# A minibinder against a Chromatiaceae PilT domain protein

The target is a PilT protein domain protein from Chromatiaceae.

Target sequence: MRVLLDTHTLLWALHQPAALSTTAQEVIGSAENLVCVSLVSLWECAIKSSIGKLDLPADFFEAIPKAGYCVLQIEIPHLTAYRGLPMHHRDPFDRLLVAQAQTSSLVLVTRDPGIAKYDVRTLLA

Starting minibinder sequence: RKLSPRNVKKLIHAASEDPEFREKFEKKFAGLLIEKKDENGEKIYEPNEEVAKKYSDEEVLEFLIDYYKKKGLESLTLIAENTLEYVRRKKSQ

Co-folded model of the target and the binder:
Amino acid sequence: MRVLLDTHTLLWALHQPAALSTTAQEVIGSAENLVCVSLVSLWECAIKSSIGKLDLPADFFEAIPKAGYCVLQIEIPHLTAYRGLPMHHRDPFDRLLVAQAQTSSLVLVTRDPGIAKYDVRTLLA
Amino acid sequence: RKLSPRNVKKLIHAASEDPEFREKFEKKFAGLLIEKKDENGEKIYEPNEEVAKKYSDEEVLEFLIDYYKKKGLESLTLIAENTLEYVRRKKSQ
Repeated sequence: MRVLLDTHTLLWALHQPAALSTTAQEVIGSAENLVCVSLVSLWECAIKSSIGKLDLPADFFEAIPKAGYCVLQIEIPHLTAYRGLPMHHRDPFDRLLVAQAQTSSLVLVTRDPGIAKYDVRTLLA
Repeated sequence: RKLSPRNVKKLIHAASEDPEFREKFEKKFAGLLIEKKDENGEKIYEPNEEVAKKYSDEEVLEFLIDYYKKKGLESLTLIAENTLEYVRRKKSQ
């Protein structure tokens, strides 16, 4: 499978993997799968950390590519797709993740029921 | 026994950044990484696929976890420990 983790799923995979669904644990753990993390999620983490709402290990950002995750950049087609999304979800970070998953044909790993309203394949975190 | 590309990537990053790690790694996993040069003359590493068949994800992860802990690399330690637990669980099935 080719999957994109949403921000919460990424944090669970790192800090509390037992909180993930059995299916999400298998998908993230198996070397057969491409597991992607977006710069969008890393940026959200950076914002929350900078305002004291999220504590991160010192190596958090550099660790993601070094751990073998595929880091998705933000590309113009992602922004174009973002503009066309219906307003089912108001969080701009999650909306851009949906746009990236659509344009890159990735399955979005999420627990947010608002995301399921979009035309995107999802896997329960 | 198959060494996964994700765990090889972890080794390559550590070997590229830390000469002391690379020296210890080469003693333990002789010949696993092939040193080459990119178009700018900078050192890069690639896996030797034949040598890789001799090693398991478990022993590579154990080596990496020891290194990450000594360097205080908390996120890399957690990710490698979670991966090792997964690998061990699949092995017992």

All structures and binding outcomes described here are computed predictions, and none comes from an experiment.

## Helix 1 and the start of helix 5

The R6->M/E74->I/S75->N variant is predicted to bind far worse than the starting design. Originally, binder R6 hydrogen-bonds to the target backbone at I28 and S30, while binder E74 and S75 hold target D59 through their backbones, helped by the serine hydroxyl. The mutant cannot be placed reliably on the target, so there are no new contacts to inspect and no single mutation to blame. The starting design stays.

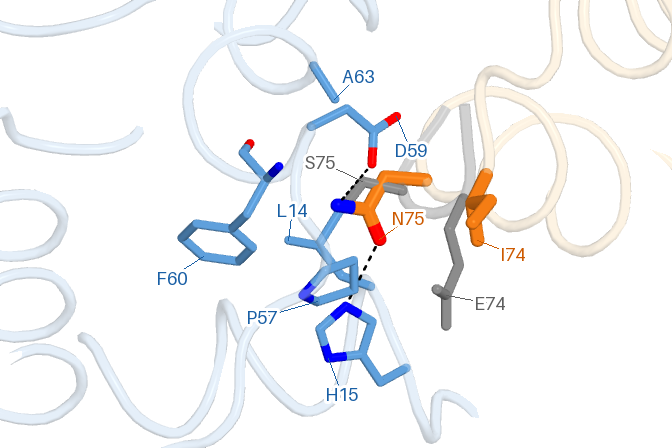
Binder S75->N and E74->I near target P57, D59 and F60, with old side chains gray, new ones orange and target residues blue. The close-ups each come from a single predicted structure, whose polar contacts are dashed; the description keeps to bonds found in a majority of the models.

Compared with the starting design, the binder carrying K10->R shows essentially no change in predicted affinity. Either long, basic side chain rests against target A67 and hydrogen-bonds to its backbone, so the two seem to do the same job. The mutation is not adopted here.

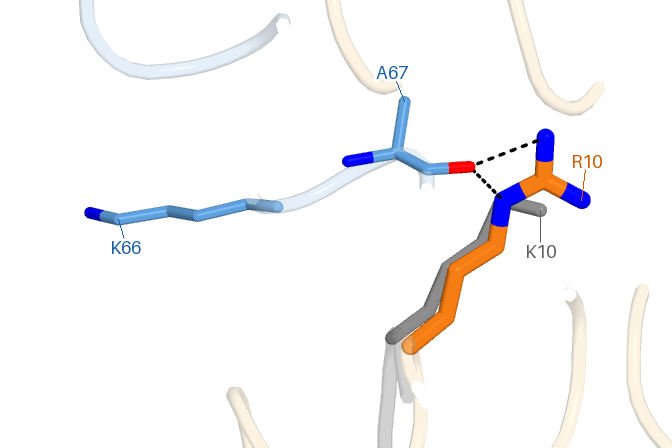
Binder K10->R beside target K66 and A67.

In the modelling, H13->Y/S75->M/R89->K performs on par with the starting design and is set aside. Binder Y13 keeps the contact with target K66 and adds P65. Binder M75 gives up the serine's side-chain hydrogen bond to target D59 but keeps the backbone one, and spreads over target L14, H15, P57, F60 and A63. Meanwhile, binder K89 loses the salt bridge to target E26, and binder N82 its bond to target A13. Gains and losses may cancel, or each may matter little.

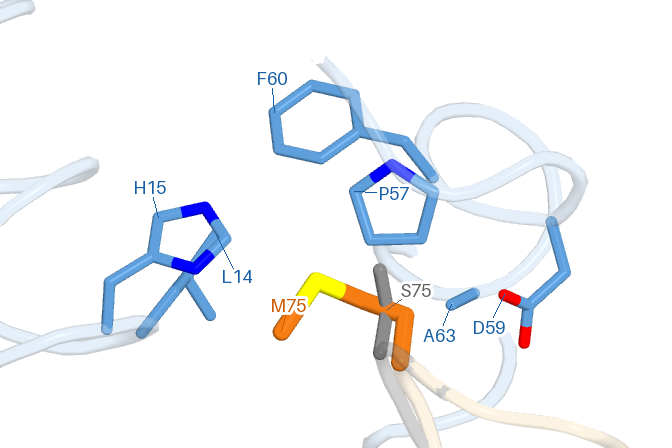
Binder S75->M among target L14, H15, P57, D59, F60 and A63.

## Along helix 5 and around target K66

E17->I/I79->Q/R89->L is expected to make the binder far weaker than the starting design, and is dropped. The mutations remove the charges that pair with target K66 and E26, and put a polar amide where binder I79 meets target L14, A67 and Y69. Burying an amide on that hydrophobic patch could be costly, but the variant yields no trustworthy complex and the effects cannot be separated.

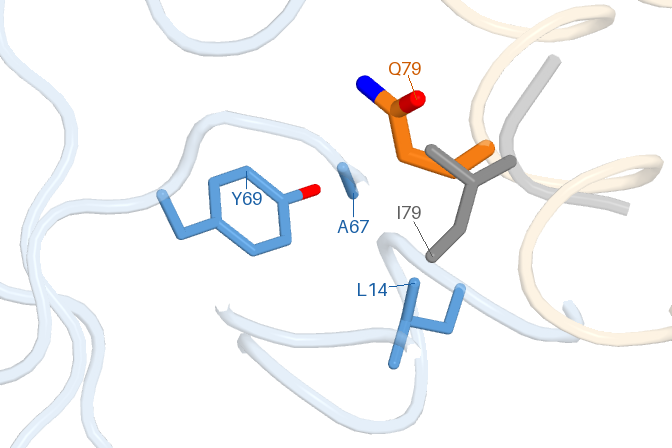
Binder I79->Q with target L14, A67 and Y69.

The Y86->D variant is predicted to lose affinity relative to the starting design. Binder Y86 lies across target E26, G29 and S30 and hydrogen-bonds to E26, whereas aspartate reaches only G29. Binder K90 trades its salt bridge with target E26 for a hydrogen bond to S30, and binder K10 and N82 lose bonds to the target backbone. Replacing a broad ring with a negative charge near a glutamate probably unsettles the fit, and the tyrosine stays.

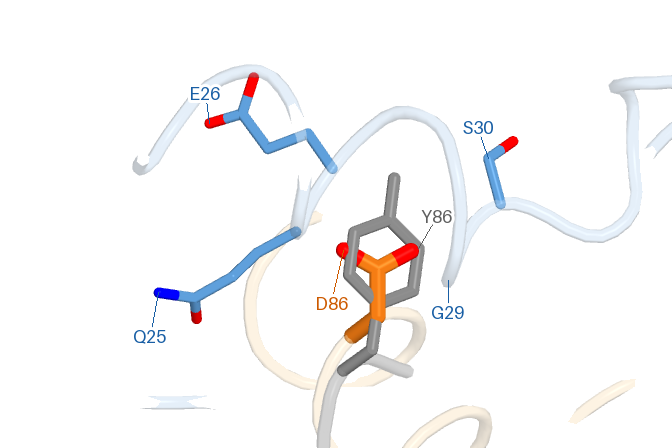
Binder Y86->D near target Q25, E26, G29 and S30.

For E17->D, the prediction is that binding is up on the starting design. Binder E17 both leans on target K66 and forms a salt bridge with it, and aspartate keeps just the salt bridge. A shorter acid may give up less freedom in making the same charge pair, though the contacts alone do not explain the gain. The D17 variant becomes the best design so far.

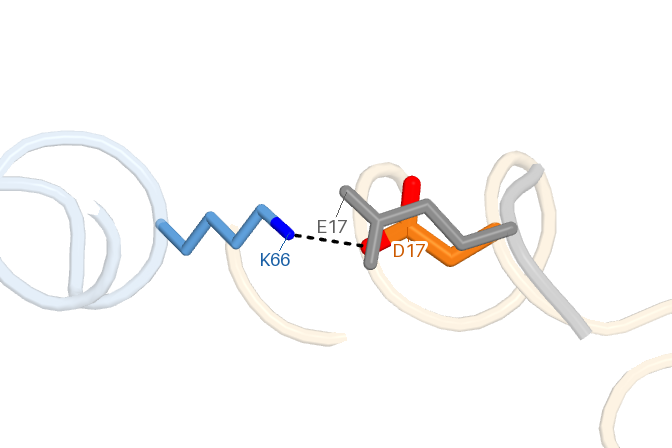
Binder E17->D opposite target K66.

The I79->F variant, set against the best design so far, is computed to bind about equally well. The ring keeps the isoleucine's contacts with target L14, A67 and Y69 and extends to target L10 and I64. Elsewhere, binder R6 gains a hydrogen bond to the backbone of target N33, but binder S4, K9 and K10 lose interactions. The patch seems to accept a larger hydrophobe at some cost around helix 1, and phenylalanine is not kept.

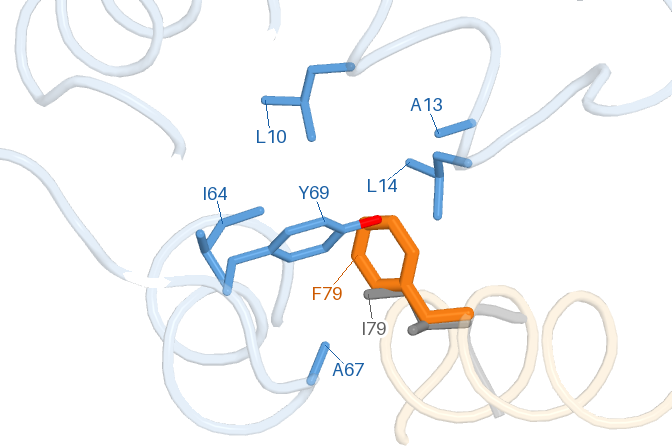
Binder I79->F among target L10, L14, I64, A67 and Y69.

The binder carrying V8->A shows no real change in modelled affinity from the best design so far. Neither side chain at this helix 1 position makes lasting contact with the target, which fits the result. Binder R6 again picks up the bond to target N33, with no evident benefit. Valine remains.

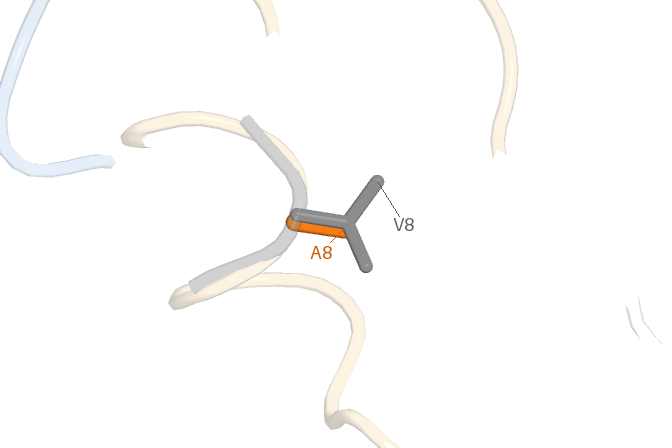
Binder V8->A, with no target residue close enough to draw.

## Helix 5, from target D59 to target E26

D17->A/L73->K/L76->Y performs far worse in the predictions than the best design so far, and is discarded. Alanine abolishes the salt bridge to target K66. Binder K73 leaves target D59 to pair with E62. Binder Y76 keeps the backbone bond to target D59 and also hydrogen-bonds to E62, but gives up the leucine's contact with A67. Farther off, binder R6 loses its bonds to target I28 and S30. The new polar contacts apparently fail to compensate, though no one mutation can be singled out.

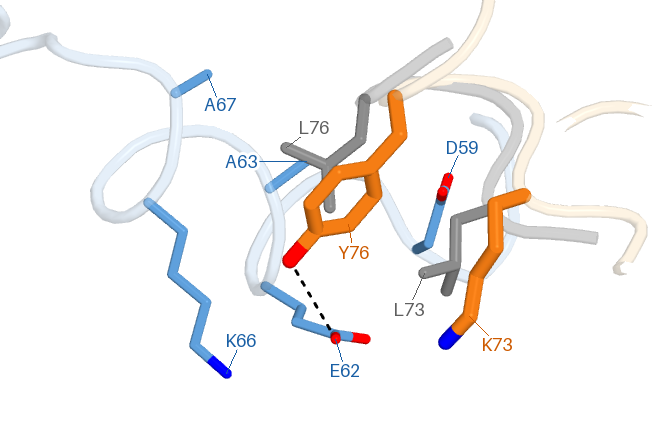
Binder L76->Y and L73->K near target D59, E62, A63, K66 and A67.

N82->L is expected to leave the binder far less potent than the best design so far. The amide of binder N82 hydrogen-bonds to the target backbone around A13 and sits against P17. Leucine is similar in size but cannot make such bonds, and touches target I28 instead. Binder Y86 and K90 also lose their polar links to target E26. The asparagine, which is retained, probably helps position this whole stretch of helix 5.

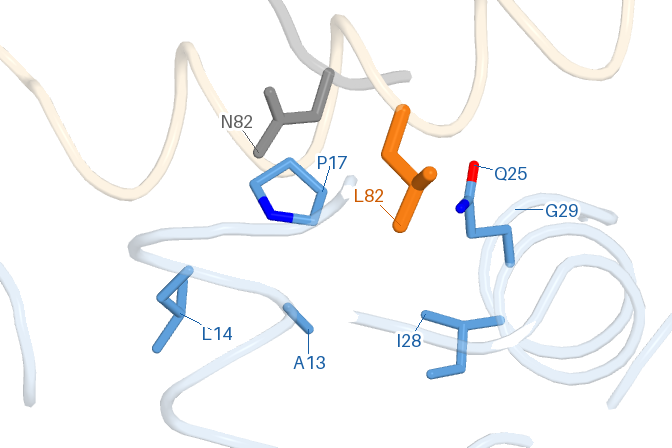
Binder N82->L with target A13, L14, P17 and I28.

The S75->H variant is predicted to lose a great deal of affinity against the best design so far. Histidine reaches target L14, H15, P57 and F60, but the serine's side-chain and backbone hydrogen bonds to target D59 disappear, as does the backbone bond from binder L76. Methionine covered much the same surface while keeping the backbone bonds, so the likely trouble is a rigid ring prying the start of the helix off D59. Serine stays.

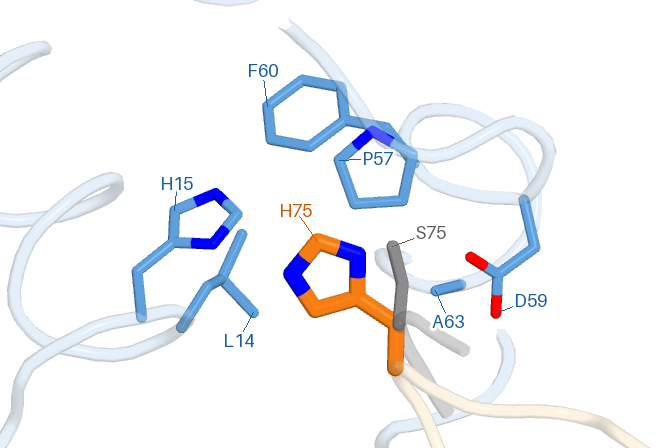
Binder S75->H among target L14, H15, P57, D59 and F60.

For R89->D, computed binding is flat, and the best design so far is unchanged. Binder R89 forms a salt bridge with target E26 in the starting model, but by now it only grazes Q25 and E26. Aspartate makes no persistent contact. That even a charge reversal is tolerated suggests this position contributes little.

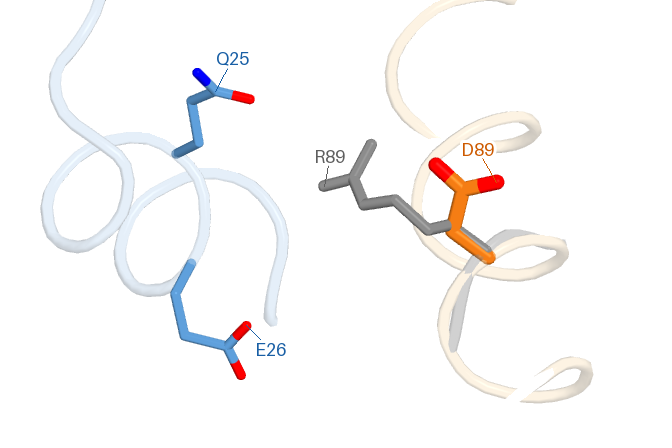
Binder R89->D near target Q25 and E26.

The S4->T/H13->E/S75->A variant is modelled as about equivalent to the best design so far, and is not carried forward. Binder T4 just brushes target A31, and binder E13 lets go of target K66. The hydrogen bond to target A67 passes from binder K10 to N7. Binder A75 has no hydroxyl, yet it sits against target P57 and D59 and keeps the backbone bond to D59. Here too, that backbone interaction seems to matter more than the serine's side-chain bond.

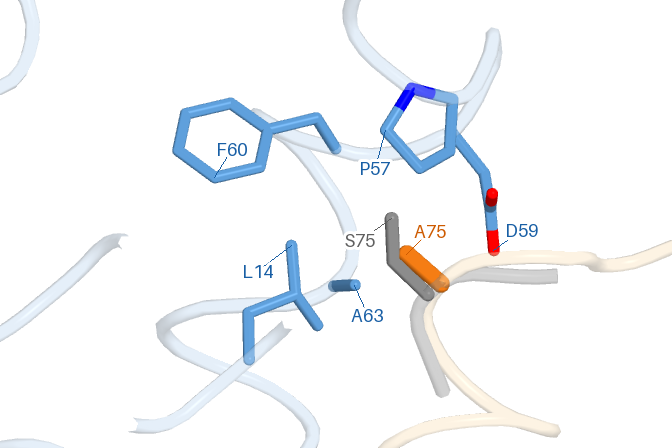
Binder S75->A with target L14, P57, D59, F60 and A63.

## The patch at target L14 and Y69

Compared with the best design so far, the binder carrying K10->R/K37->T/I79->L shows a gain in predicted affinity, and all three mutations are carried forward. Binder R10 holds target A67 as lysine did, and binder position 37 has no stable contact before or after. Binder L79 stays on target L14 and Y69 but leaves A67 in this model. Binder R6 gains contacts with target V35 and Y69 and a bond to the backbone of N33. Since K10->R was neutral alone, leucine may be letting the helices settle differently, but no variant isolates it.

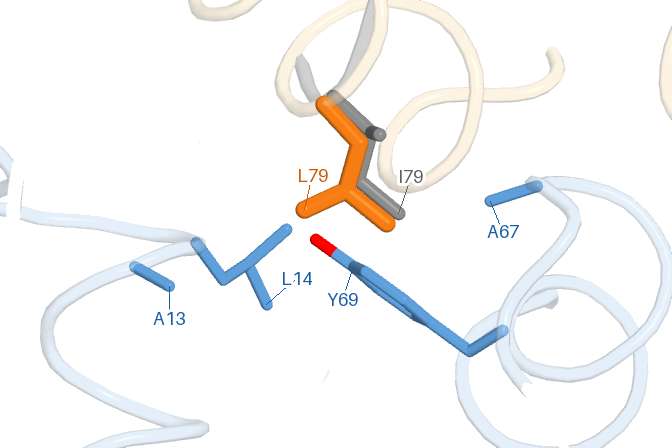
Binder I79->L beside target A13, L14, A67 and Y69.

R10->K/D17->E/L79->I performs worse in the calculations than the best design so far, and is rejected. These reversals restore the starting sequence except for T37. Binder E17 again leans on target K66 and binder I79 regains target A67, but binder R6 loses target N33, V35 and Y69. T37 alone thus seems unable to sustain the gains, although the cost of each reversal is unresolved.

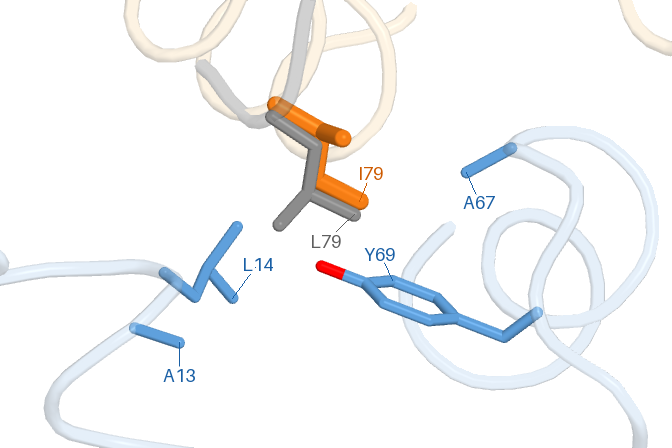
Binder L79->I beside target A13, L14, A67 and Y69.

## Helix 2 and the edges of the interface

E26->D, in the binder's helix 2, is expected to leave binding about as strong as in the best design so far. Neither acid engages the target. Binder R6 loses its contact with target Y69 at no apparent cost, a caution against reading much into that contact alone. The glutamate is kept.

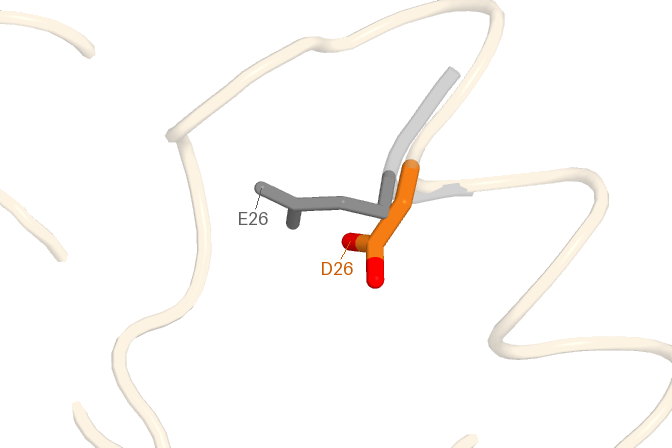
Binder E26->D, with no target residue near enough to be shown.

The S4->A variant is predicted to gain affinity over the best design so far, and takes its place. Binder S4, in the loop before helix 1, touches target A31. Alanine touches both A31 and E32, while binder R6 gives up target V35. A small nonpolar side chain may nestle closer to this target loop, with no hydroxyl to strip of water. That would fit the looser contact of the bulkier threonine, although threonine came with other mutations.

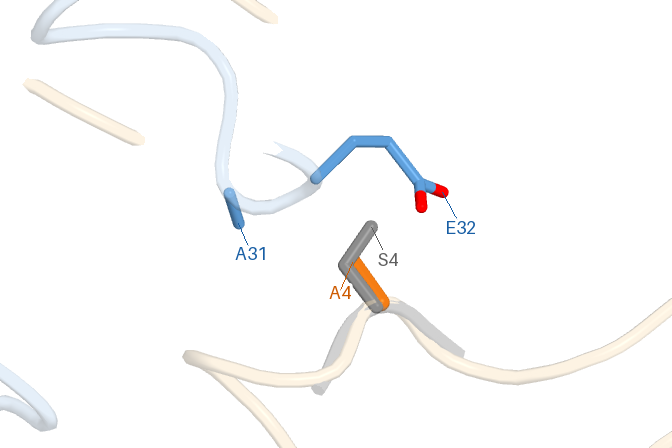
Binder S4->A next to target A31 and E32.

For E74->V, predicted binding is level with the best design so far. Glutamate and valine both rest on target P57, so the charge at this binder position appears dispensable. The mutation is not taken up.

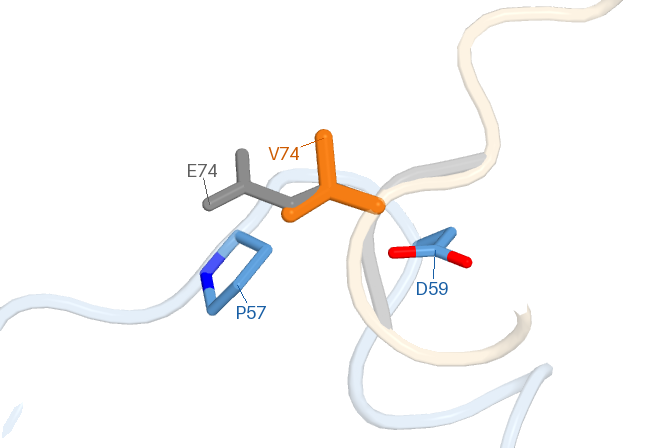
Binder E74->V near target P57 and D59.

## The whole interface

The best design overall carries S4->A/K10->R/E17->D/K37->T/I79->L. It is predicted to bind far better than the starting design, and its interface is modelled with confidence.

Final sequence: RKLAPRNVKRLIHAASDDPEFREKFEKKFAGLLIEKTDENGEKIYEPNEEVAKKYSDEEVLEFLIDYYKKKGLESLTLLAENTLEYVRRKKSQ

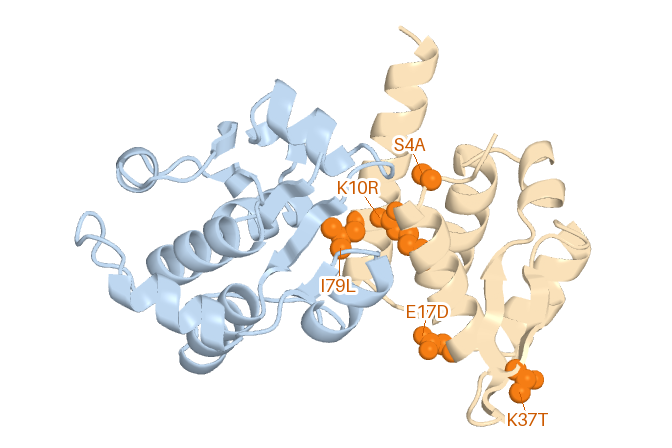
The final complex, with the target pale blue, the binder pale orange and the side chains that differ from the start as orange spheres.

The predictions favor a binder that surrounds a hydrophobic patch with well-placed hydrogen bonds. On helix 5, binder L76, L78 and L79 together cover target L14, A63, A67 and Y69. Position 79 accepts isoleucine, phenylalanine or leucine, with leucine in the best design. The backbone at binder positions 75 and 76 should stay bonded to target D59, which serine, alanine and methionine at 75 all permit. Farther along, the models prefer asparagine at 82, bonding to the target backbone at A13, and tyrosine at 86, lying over target E26, G29 and S30.

On the helix 1 side, the predictions favor alanine at binder position 4 against target A31 and E32, lysine or arginine at 10 for the backbone of target A67, and aspartate at 17 paired with target K66. Binder R6 looks worth keeping for its bonds to the target backbone, though it is never mutated alone. Binder positions 8, 26, 74 and 89 tolerate the single mutations tried.

The clearest things to avoid in the binder are histidine at 75, leucine at 82 and aspartate at 86, each of which lowers predicted binding by itself. Glutamine at 79, tyrosine at 76 and an uncharged residue at 17 are also suspect, but appear only in combinations. Across these models, extra contact area is no substitute for the hydrogen bonds that seem to hold helix 5 in place.